A tryptophan sits on one of the helices of this target, a GIY-YIG nuclease family protein from Alphaproteobacteria, and the starting design drapes a proline-rich stretch of loop across it. That design is an 80-residue minibinder, with its first and third helices resting on the target and a long, acidic connection running between them.

The target sequence: MFFTYMVTNQYLGTLYTGHTDDLSRRIDEHRNGALPGFSKKYGCTHLVWFELHETRASAFRRERQIKRWNRAWKIRLIKKLNPKWDDLYPKLSEAFVYDEQRIFNPARL

The starting binder: LSEAEQRRMLARMLRRVRATRRANAYLRQNLGIDPEPPPDDGPDDDADQGPEAAAQDPNAPPPPAEPFADMFFMLLFRFQ

Co-folded model of the target and the binder:
């Protein structure tokens, strides 16, 4: 499973689109300024949107497609599921540590 | 879908996400192979709008995603 994602510097700010096999690691890299280029130049560090894809090729194709869009289309995509442009990274980090056993085996401590 | 079915669907998606992460971490840590290409460092958003973007009607809906591509997003934040 792979991700296509968008990061921003502020509400209705500059957008950067990418893809990755590890969304938490990639967003950490953005937040730490570890990735050179456009996203670092404009300080795009807040995760505002993502999509899940079954293959890298699909996630890459979606990244390239979105990079050719006008800004109005990108904003509309974000507003559908995240109209306030909340930074999704904190909740994402919690979700990826979610224990599958806790879903099927209620806590008996 | 019931809440129980939604939870099962999310659990399946999370298992697949974790399996990919583990496999790629193994390649990086044990074999020195990074299966992920470097992120594109070139221009993005407004500053490099080409003729394709300029021809797009900003009031038209964007091309749709594949079916259920945003399902993980919706389920993940339903149960947080």
């Amino acid at each position: 499973m792979f991700f296509t994602y968008m990061v921003t510097n502020q509400y209705l700010g500059t957008l950067y689109t990418g893809h990755t096999d590890d969304l938490s690691r990639r967003i950490d890299e953005h937040r730490n300024g570890a990735l050179p280029g456009f996203s670092k130049k404009y300080g795009c560090t807040h995760l505002v949107w993502f999509e899940l894809h079954e293959t890298r090729a699909s996630a890459f194709r979606r990244e390239r497609q979105i990079k050719r869009w006008n800004r109005a289309w990108k904003i509309r995509l974000i507003k559908k599921l995240n109209p306030k442009w909340d930074d999704l990274y904190p909740k994402l980090s919690e979700a990826f540590v979610y224990d599958e056993q806790r879903i099927f085996n209620p806590a008996r401590l | 879908l019931s809440e129980a079915e939604q939870r099962r669907m999310l659990a399946r998606m999370l298992r697949r996400v974790r399996a990919t992460r583990r496999a790629n971490a193994y390649l990086r840590q044990n074999l020195g192979i990074d299966p992920e290409p470097p992120p594109d460092d070139g221009p993005d958003d407004d500053a490099d709008q080409g003729p394709e973007a300029a021809a797009q009607d900003p009031n038209a809906p964007p091309p749709p995603a594949e079916p259920f591509a945003d399902m993980f997003f919706m389920l993940l934040f339903r149960f947080q």

All structures and effects on binding described here come from a prediction model, and none from laboratory measurement. Each trial makes one change to the binder and is compared with the reference, the best design up to that point.

## Trial 1: L76→Q

Can glutamine replace L76, which lies on the binder's third helix and rests against the target's A95? The variant is predicted to bind far worse, and the model cannot place it reliably on the target. With no trustworthy contacts to read, the likely explanation is that a polar amide suits this hydrophobic face of the helix poorly.

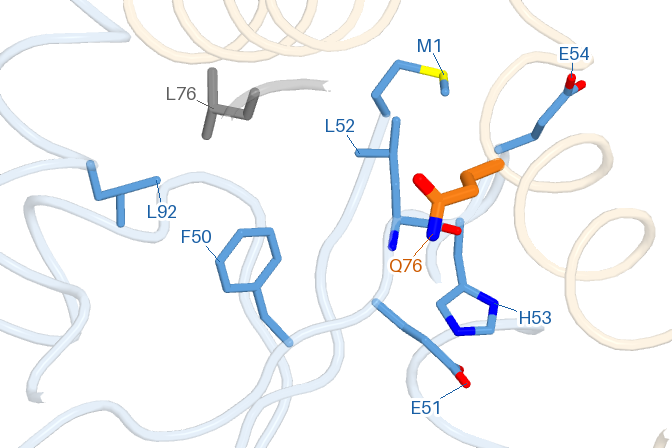
L76→Q laid onto the earlier pose near the target's F50, L52 and L92, with the old side chain gray, the new one orange and target residues blue. These views use one predicted model apiece and draw its polar contacts as dashes; a bond that most other predictions lack is treated as absent in the text.

## Trial 2: D70→E

On the same helix, D70 forms a salt bridge with the target's K80 and touches L81. What does a longer acid do? Predicted affinity is about the same. Glutamate keeps the bridge and leans on K80 instead of L81, which suggests that the flexible lysine can pair with either length.

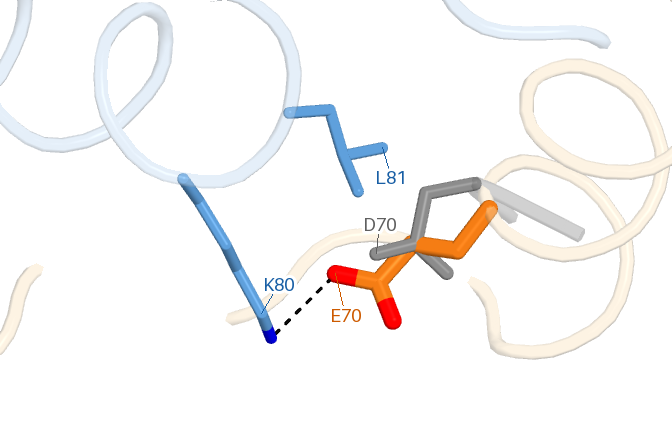
D70→E beside the target's K80 and L81.

## Trial 3: F73→L

How does leucine fare in place of F73, a third-helix ring nestled against the target's F50, L81 and L88? The variant is expected to be a stronger binder, and it becomes the reference. Leucine keeps those partners and adds the target's W49, while the binder's L76 now reaches F50. A smaller, branched side chain probably lets the helix settle more snugly.

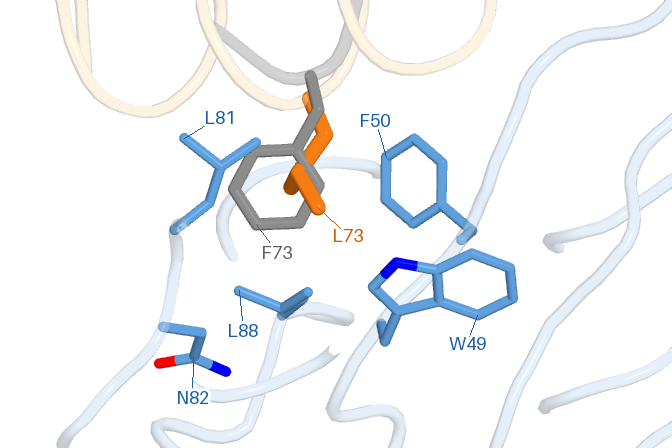
F73→L among the target's W49, F50, L81 and L88.

## Trial 4: L73→Y

What about tyrosine at that position, where leucine now touches the target's W49, F50, L81 and L88? The calculation disfavors it. The ring keeps F50, L81 and L88 but misses W49, just as phenylalanine did. Both aromatics trail leucine, so the pocket seems to prefer a compact aliphatic shape.

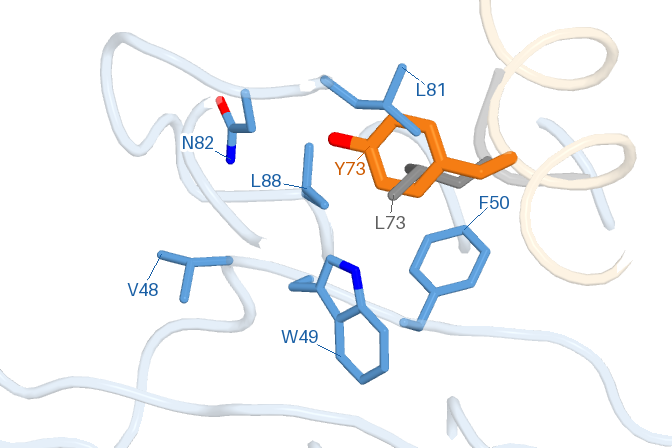
L73→Y with the target's W49, F50, L81 and L88.

## Trial 5: D44→N

The binder's loop residue D44 lies against the target's Y16, F38 and K67, hydrogen bonds to the T17 backbone and pairs with K74. What happens without its charge? The variant is predicted to bind about as well as the reference. Asparagine gives up the salt bridge but hydrogen bonds to the backbone of K67, and its own backbone bonds to K74. These replacements may offset the loss.

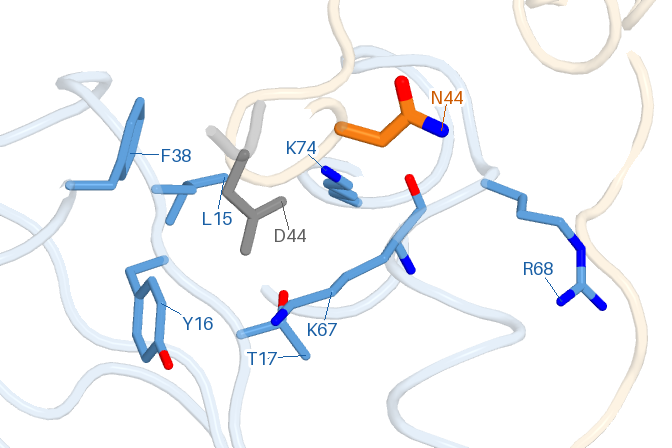
D44→N near the target's Y16, T17, F38, K67 and K74.

## Trial 6: P61→E

Does it matter if P61, a loop proline that only grazes the target's W73 and R76, becomes glutamate? The calculation has no real preference. Glutamate stays just as peripheral and forms no salt bridge with R76, so this side chain probably contributes little.

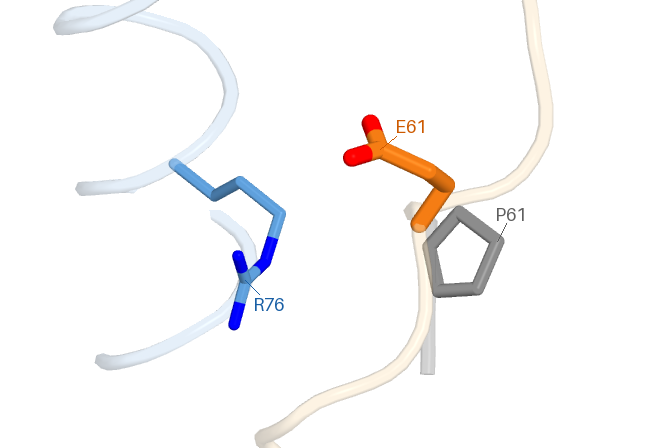
P61→E near the target's R76.

## Trial 7: D41→P

In the acidic part of the loop, D41 makes a backbone-to-backbone hydrogen bond with the target's F38. How does proline do here? Affinity is expected to stay roughly level. The bond survives, and since proline has no amide hydrogen to donate, it presumably runs through the binder's carbonyl, which either residue can supply.

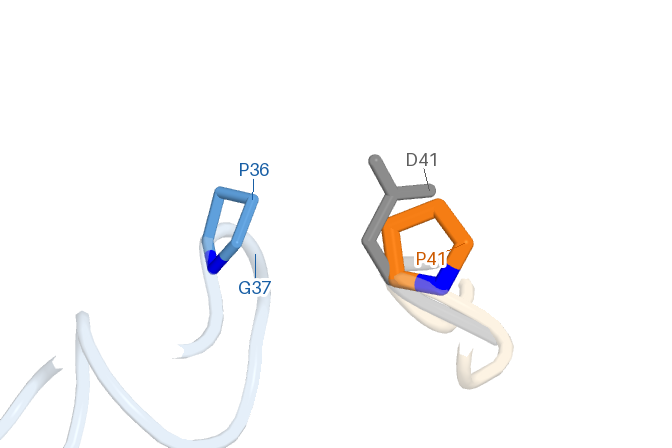
D41→P beside the target's P36 and G37.

## Trial 8: P43→A

What if P43, a loop residue that merely brushes the target's F38, becomes alanine? The variant is predicted to bind much as before. Alanine makes no lasting contact, and the binder's D45 takes over from D44 against the target's Y16 and T17. Neighboring acids seem able to cover for one another.

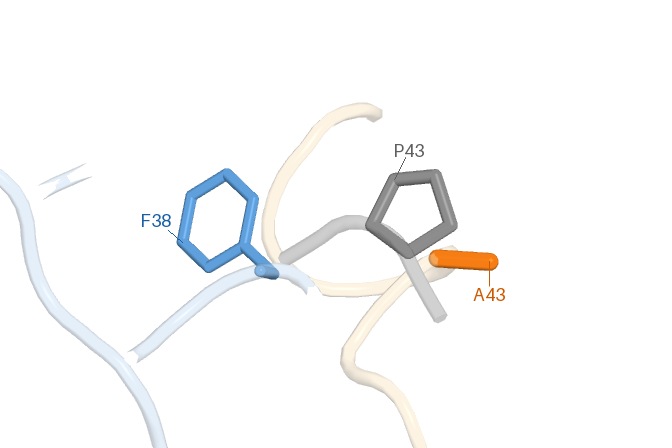
P43→A near the target's F38.

## Trial 9: A69→V

On the third helix, A69 sits against the target's E51, and its backbone hydrogen bonds to that of L52. How does valine compare? It is expected to reduce affinity sharply, and no dependable bound arrangement emerges. A backbone bond requires the chains to come very close, so valine's branch probably has no room. Its lower helix propensity may add to the cost.

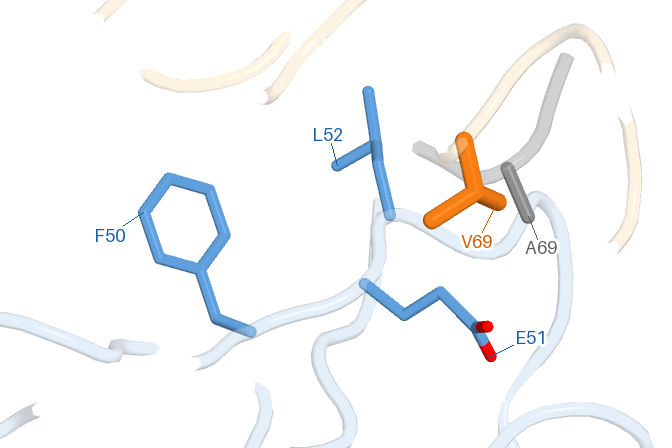
A69→V by the target's F50, E51 and L52.

## Trial 10: A65→L

What does leucine do in place of A65, a loop residue in only glancing contact with the target's E51 and R62? The variant is expected to be a weaker binder. Leucine does reach the target's L77, but the binder's P63 loses its backbone hydrogen bond to R62, and its D70 leaves L81. The added bulk may displace the loop, costing more than the new contact returns.

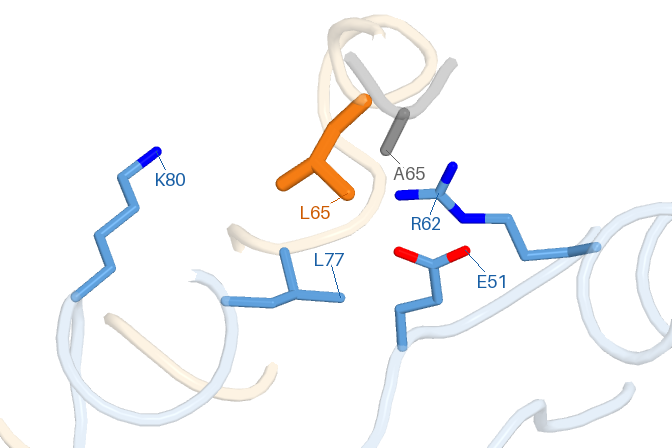
A65→L among the target's E51, R62, L77 and K80.

## Trial 11: A25→R

On the binder's first helix, A25 has no consistent partner on the target. What does arginine make of the position? This change is expected to enhance affinity, and it joins F73→L in the reference. The arginine forms a salt bridge with the target's D22, probably because it has both the length and the charge to engage an acid beyond alanine's reach.

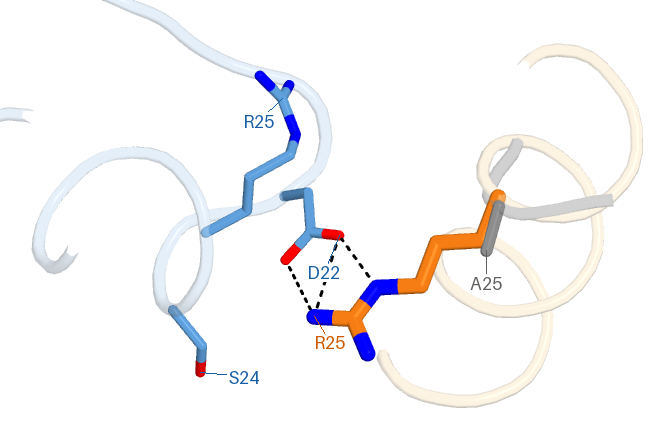
A25→R near the target's D22, S24 and R25.

## Trial 12: A11→E

Earlier on that helix, A11 rests against the target's F104. How does glutamate fare there? The calculation strongly disfavors it. Glutamate finds no stable contact, and the binder's R18 comes away from the target's F96. A carboxylate is a poor partner for a phenyl ring, and the target's nearby D99 may repel it as well.

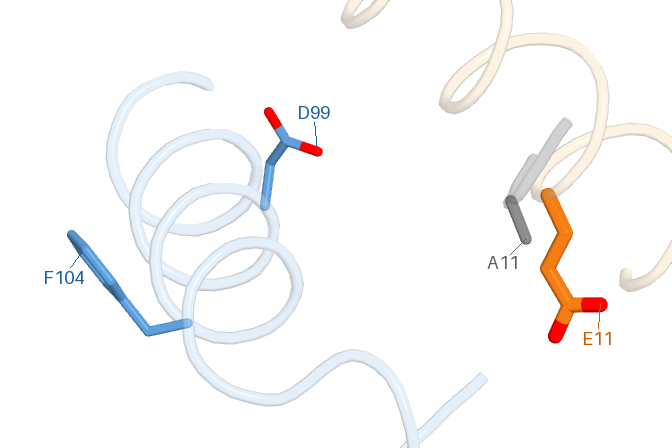
A11→E with the target's D99 and F104.

## Trial 13: R21→Q

The first helix's R21 lies against the target's D22 and hydrogen bonds to S24. What happens with a neutral glutamine? Predicted binding barely moves, so arginine stays. Glutamine still lies against D22 and now hydrogen bonds to it, apparently a fair exchange.

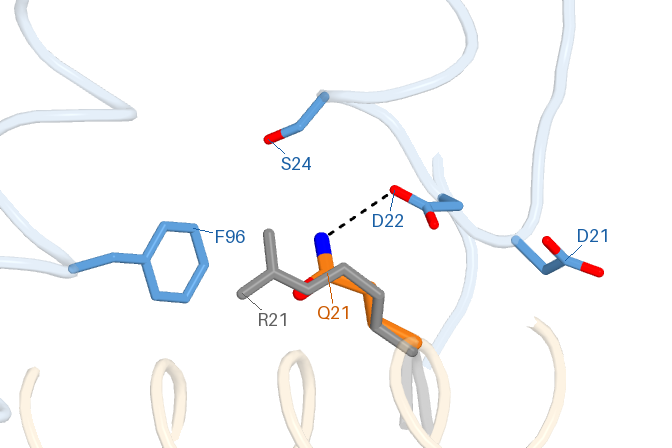
R21→Q near the target's D21, D22, S24 and F96.

## Trial 14: E36→S

The binder's loop residue E36 forms salt bridges with the target's R25, R26 and R56 and hydrogen bonds to T20 and the D21 backbone, though it also sits near D21's negative charge. What does serine do here? The variant is predicted to bind worse. Serine hydrogen bonds to the target's D21 and R25, but the bridges are gone, and the binder's R25 and R28 lose theirs to D22 and D21. A short, neutral side chain seems unable to satisfy this arginine cluster.

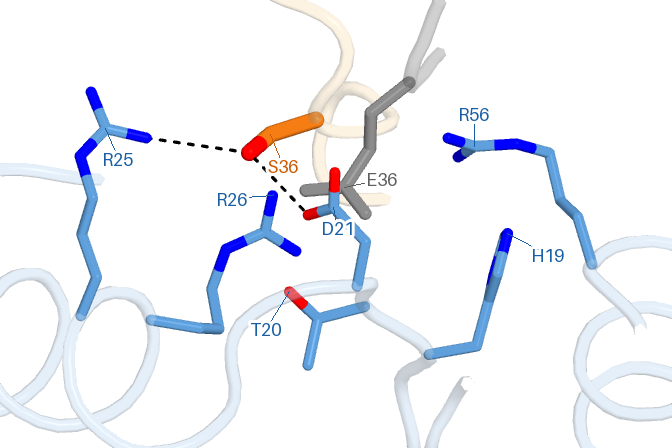
E36→S among the target's T20, D21, R25, R26 and R56.

## Trial 15: P58→S

Further along the loop, the backbone of P58 hydrogen bonds to the target's R76. Can serine stand in? The change is expected to reduce affinity. Serine has no lasting contact, and the binder's D45 loses its links to the target's L15 backbone and R71. Proline's stiffness may be what holds the backbone in position, though the more distant losses are hard to explain.

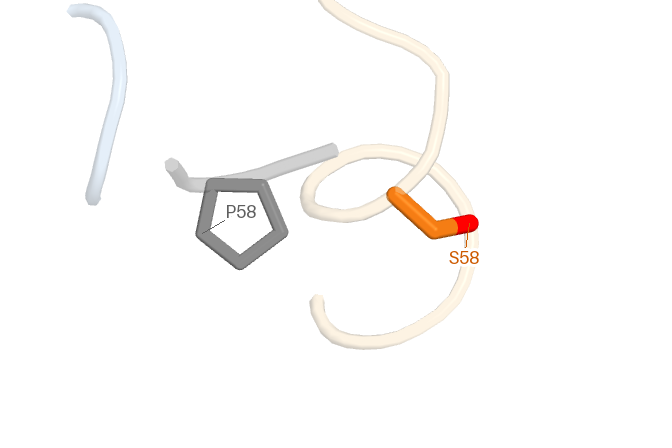
P58→S, with the old binder laid onto the new pose and no target residue close enough to draw.

## Trial 16: R25→H

How does histidine compare with the binder's R25, now paired with the target's D22? The variant is expected to be a weaker binder. Histidine settles on no target residue. It is shorter than arginine and mostly uncharged at neutral pH, which likely explains the missing salt bridge.

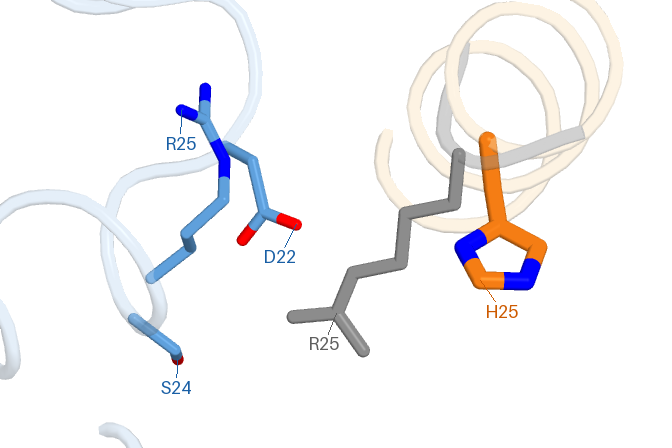
R25→H in the binder, near the target's D22, S24 and R25.

## Trial 17: F77→L

On the third helix, F77 touches the target's L81, N82, L88 and K91. What comes of trading it for leucine? The calculation favors the change, and it is carried into the reference. Leucine keeps only L81 and K91, while on the first helix R18 gains a hydrogen bond to the target's A95 backbone and R21 gains salt bridges with D22 and E100. The local contacts do not explain the gain, though less bulk may let both helices seat better.

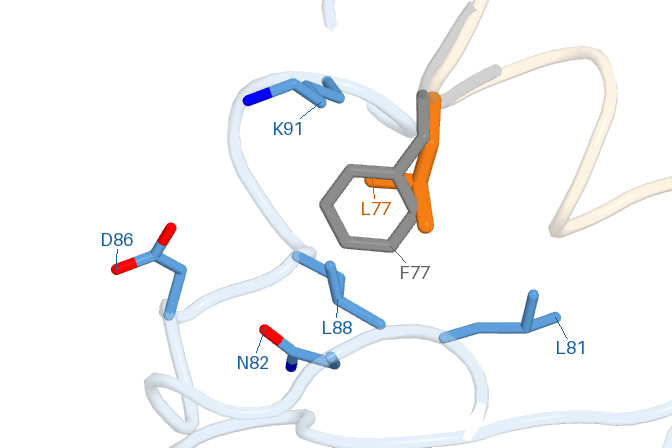
F77→L among the target's L81, N82, L88 and K91.

## Trial 18: F72→K

The third helix's F72 lies against the target's F3, F50 and L52. Can lysine take its place? The variant is predicted to bind much worse, and its position on the target becomes uncertain. Lysine presumably brings a charge into a hydrophobic patch while removing the ring that covered it.

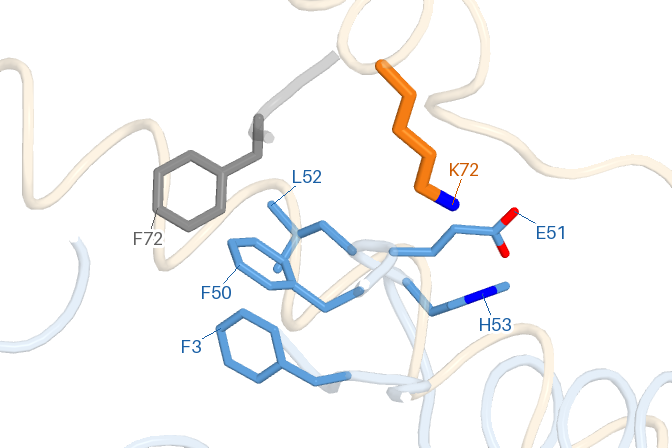
F72→K laid onto the earlier pose, by the target's F3, F50 and L52.

## Trial 19: R25→Y

What if tyrosine replaces the binder's R25, the first-helix partner of the target's D22? This change is expected to reduce affinity. Like alanine and histidine, tyrosine makes no steady contact, and the binder's R21 also loses its bridge to the target's E100. Size alone seems insufficient here without a positive charge.

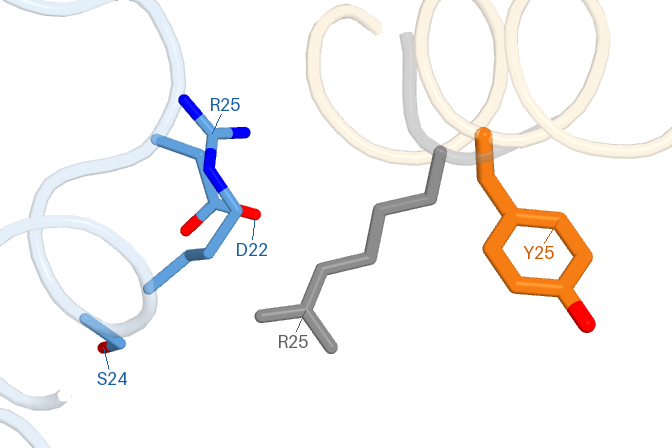
R25→Y in the binder, near the target's D22, S24 and R25.

## What this target wants

The best design carries A25→R/F73→L/F77→L. It is predicted to bind far better than the starting design, with a confidently modelled interface.

Its sequence: LSEAEQRRMLARMLRRVRATRRANRYLRQNLGIDPEPPPDDGPDDDADQGPEAAAQDPNAPPPPAEPFADMFLMLLLRFQ

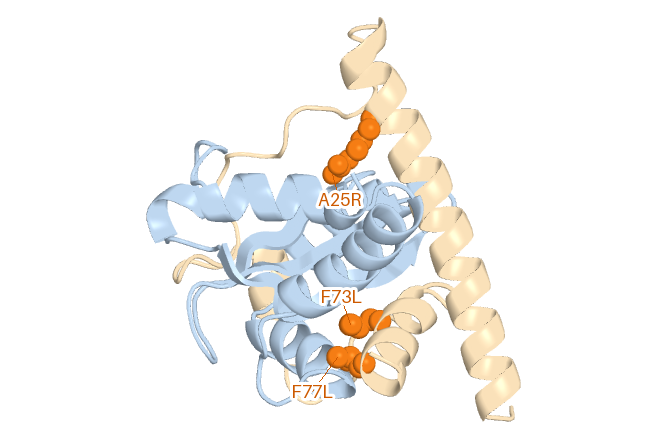
The final complex, with the target pale blue, the binder pale orange and the side chains that differ from the start as orange spheres.

The predictions favor a closely fitted hydrophobic third helix against the target's F3, W49, F50, L52 and L81. On the binder, that means a small alanine at 69, phenylalanine at 72 and leucines at 73, 76 and 77. Avoid a branched residue at 69, polar or charged ones at 72 and 76, and aromatic rings at 73 and 77.

Elsewhere they favor complementary charge at particular spots: arginine at binder position 25 for the target's D22, and glutamate at 36 for the target's R25, R26 and R56. Beside the target's F104, position 11 is better left as alanine than made acidic.

In the loop that crosses the target's W73 and R76, the predictions favor keeping proline at binder position 58 and avoiding bulk at 65. Positions 21, 41, 43, 44, 61 and 70 each accept the one substitution tried with little predicted effect, making them the likeliest places to vary.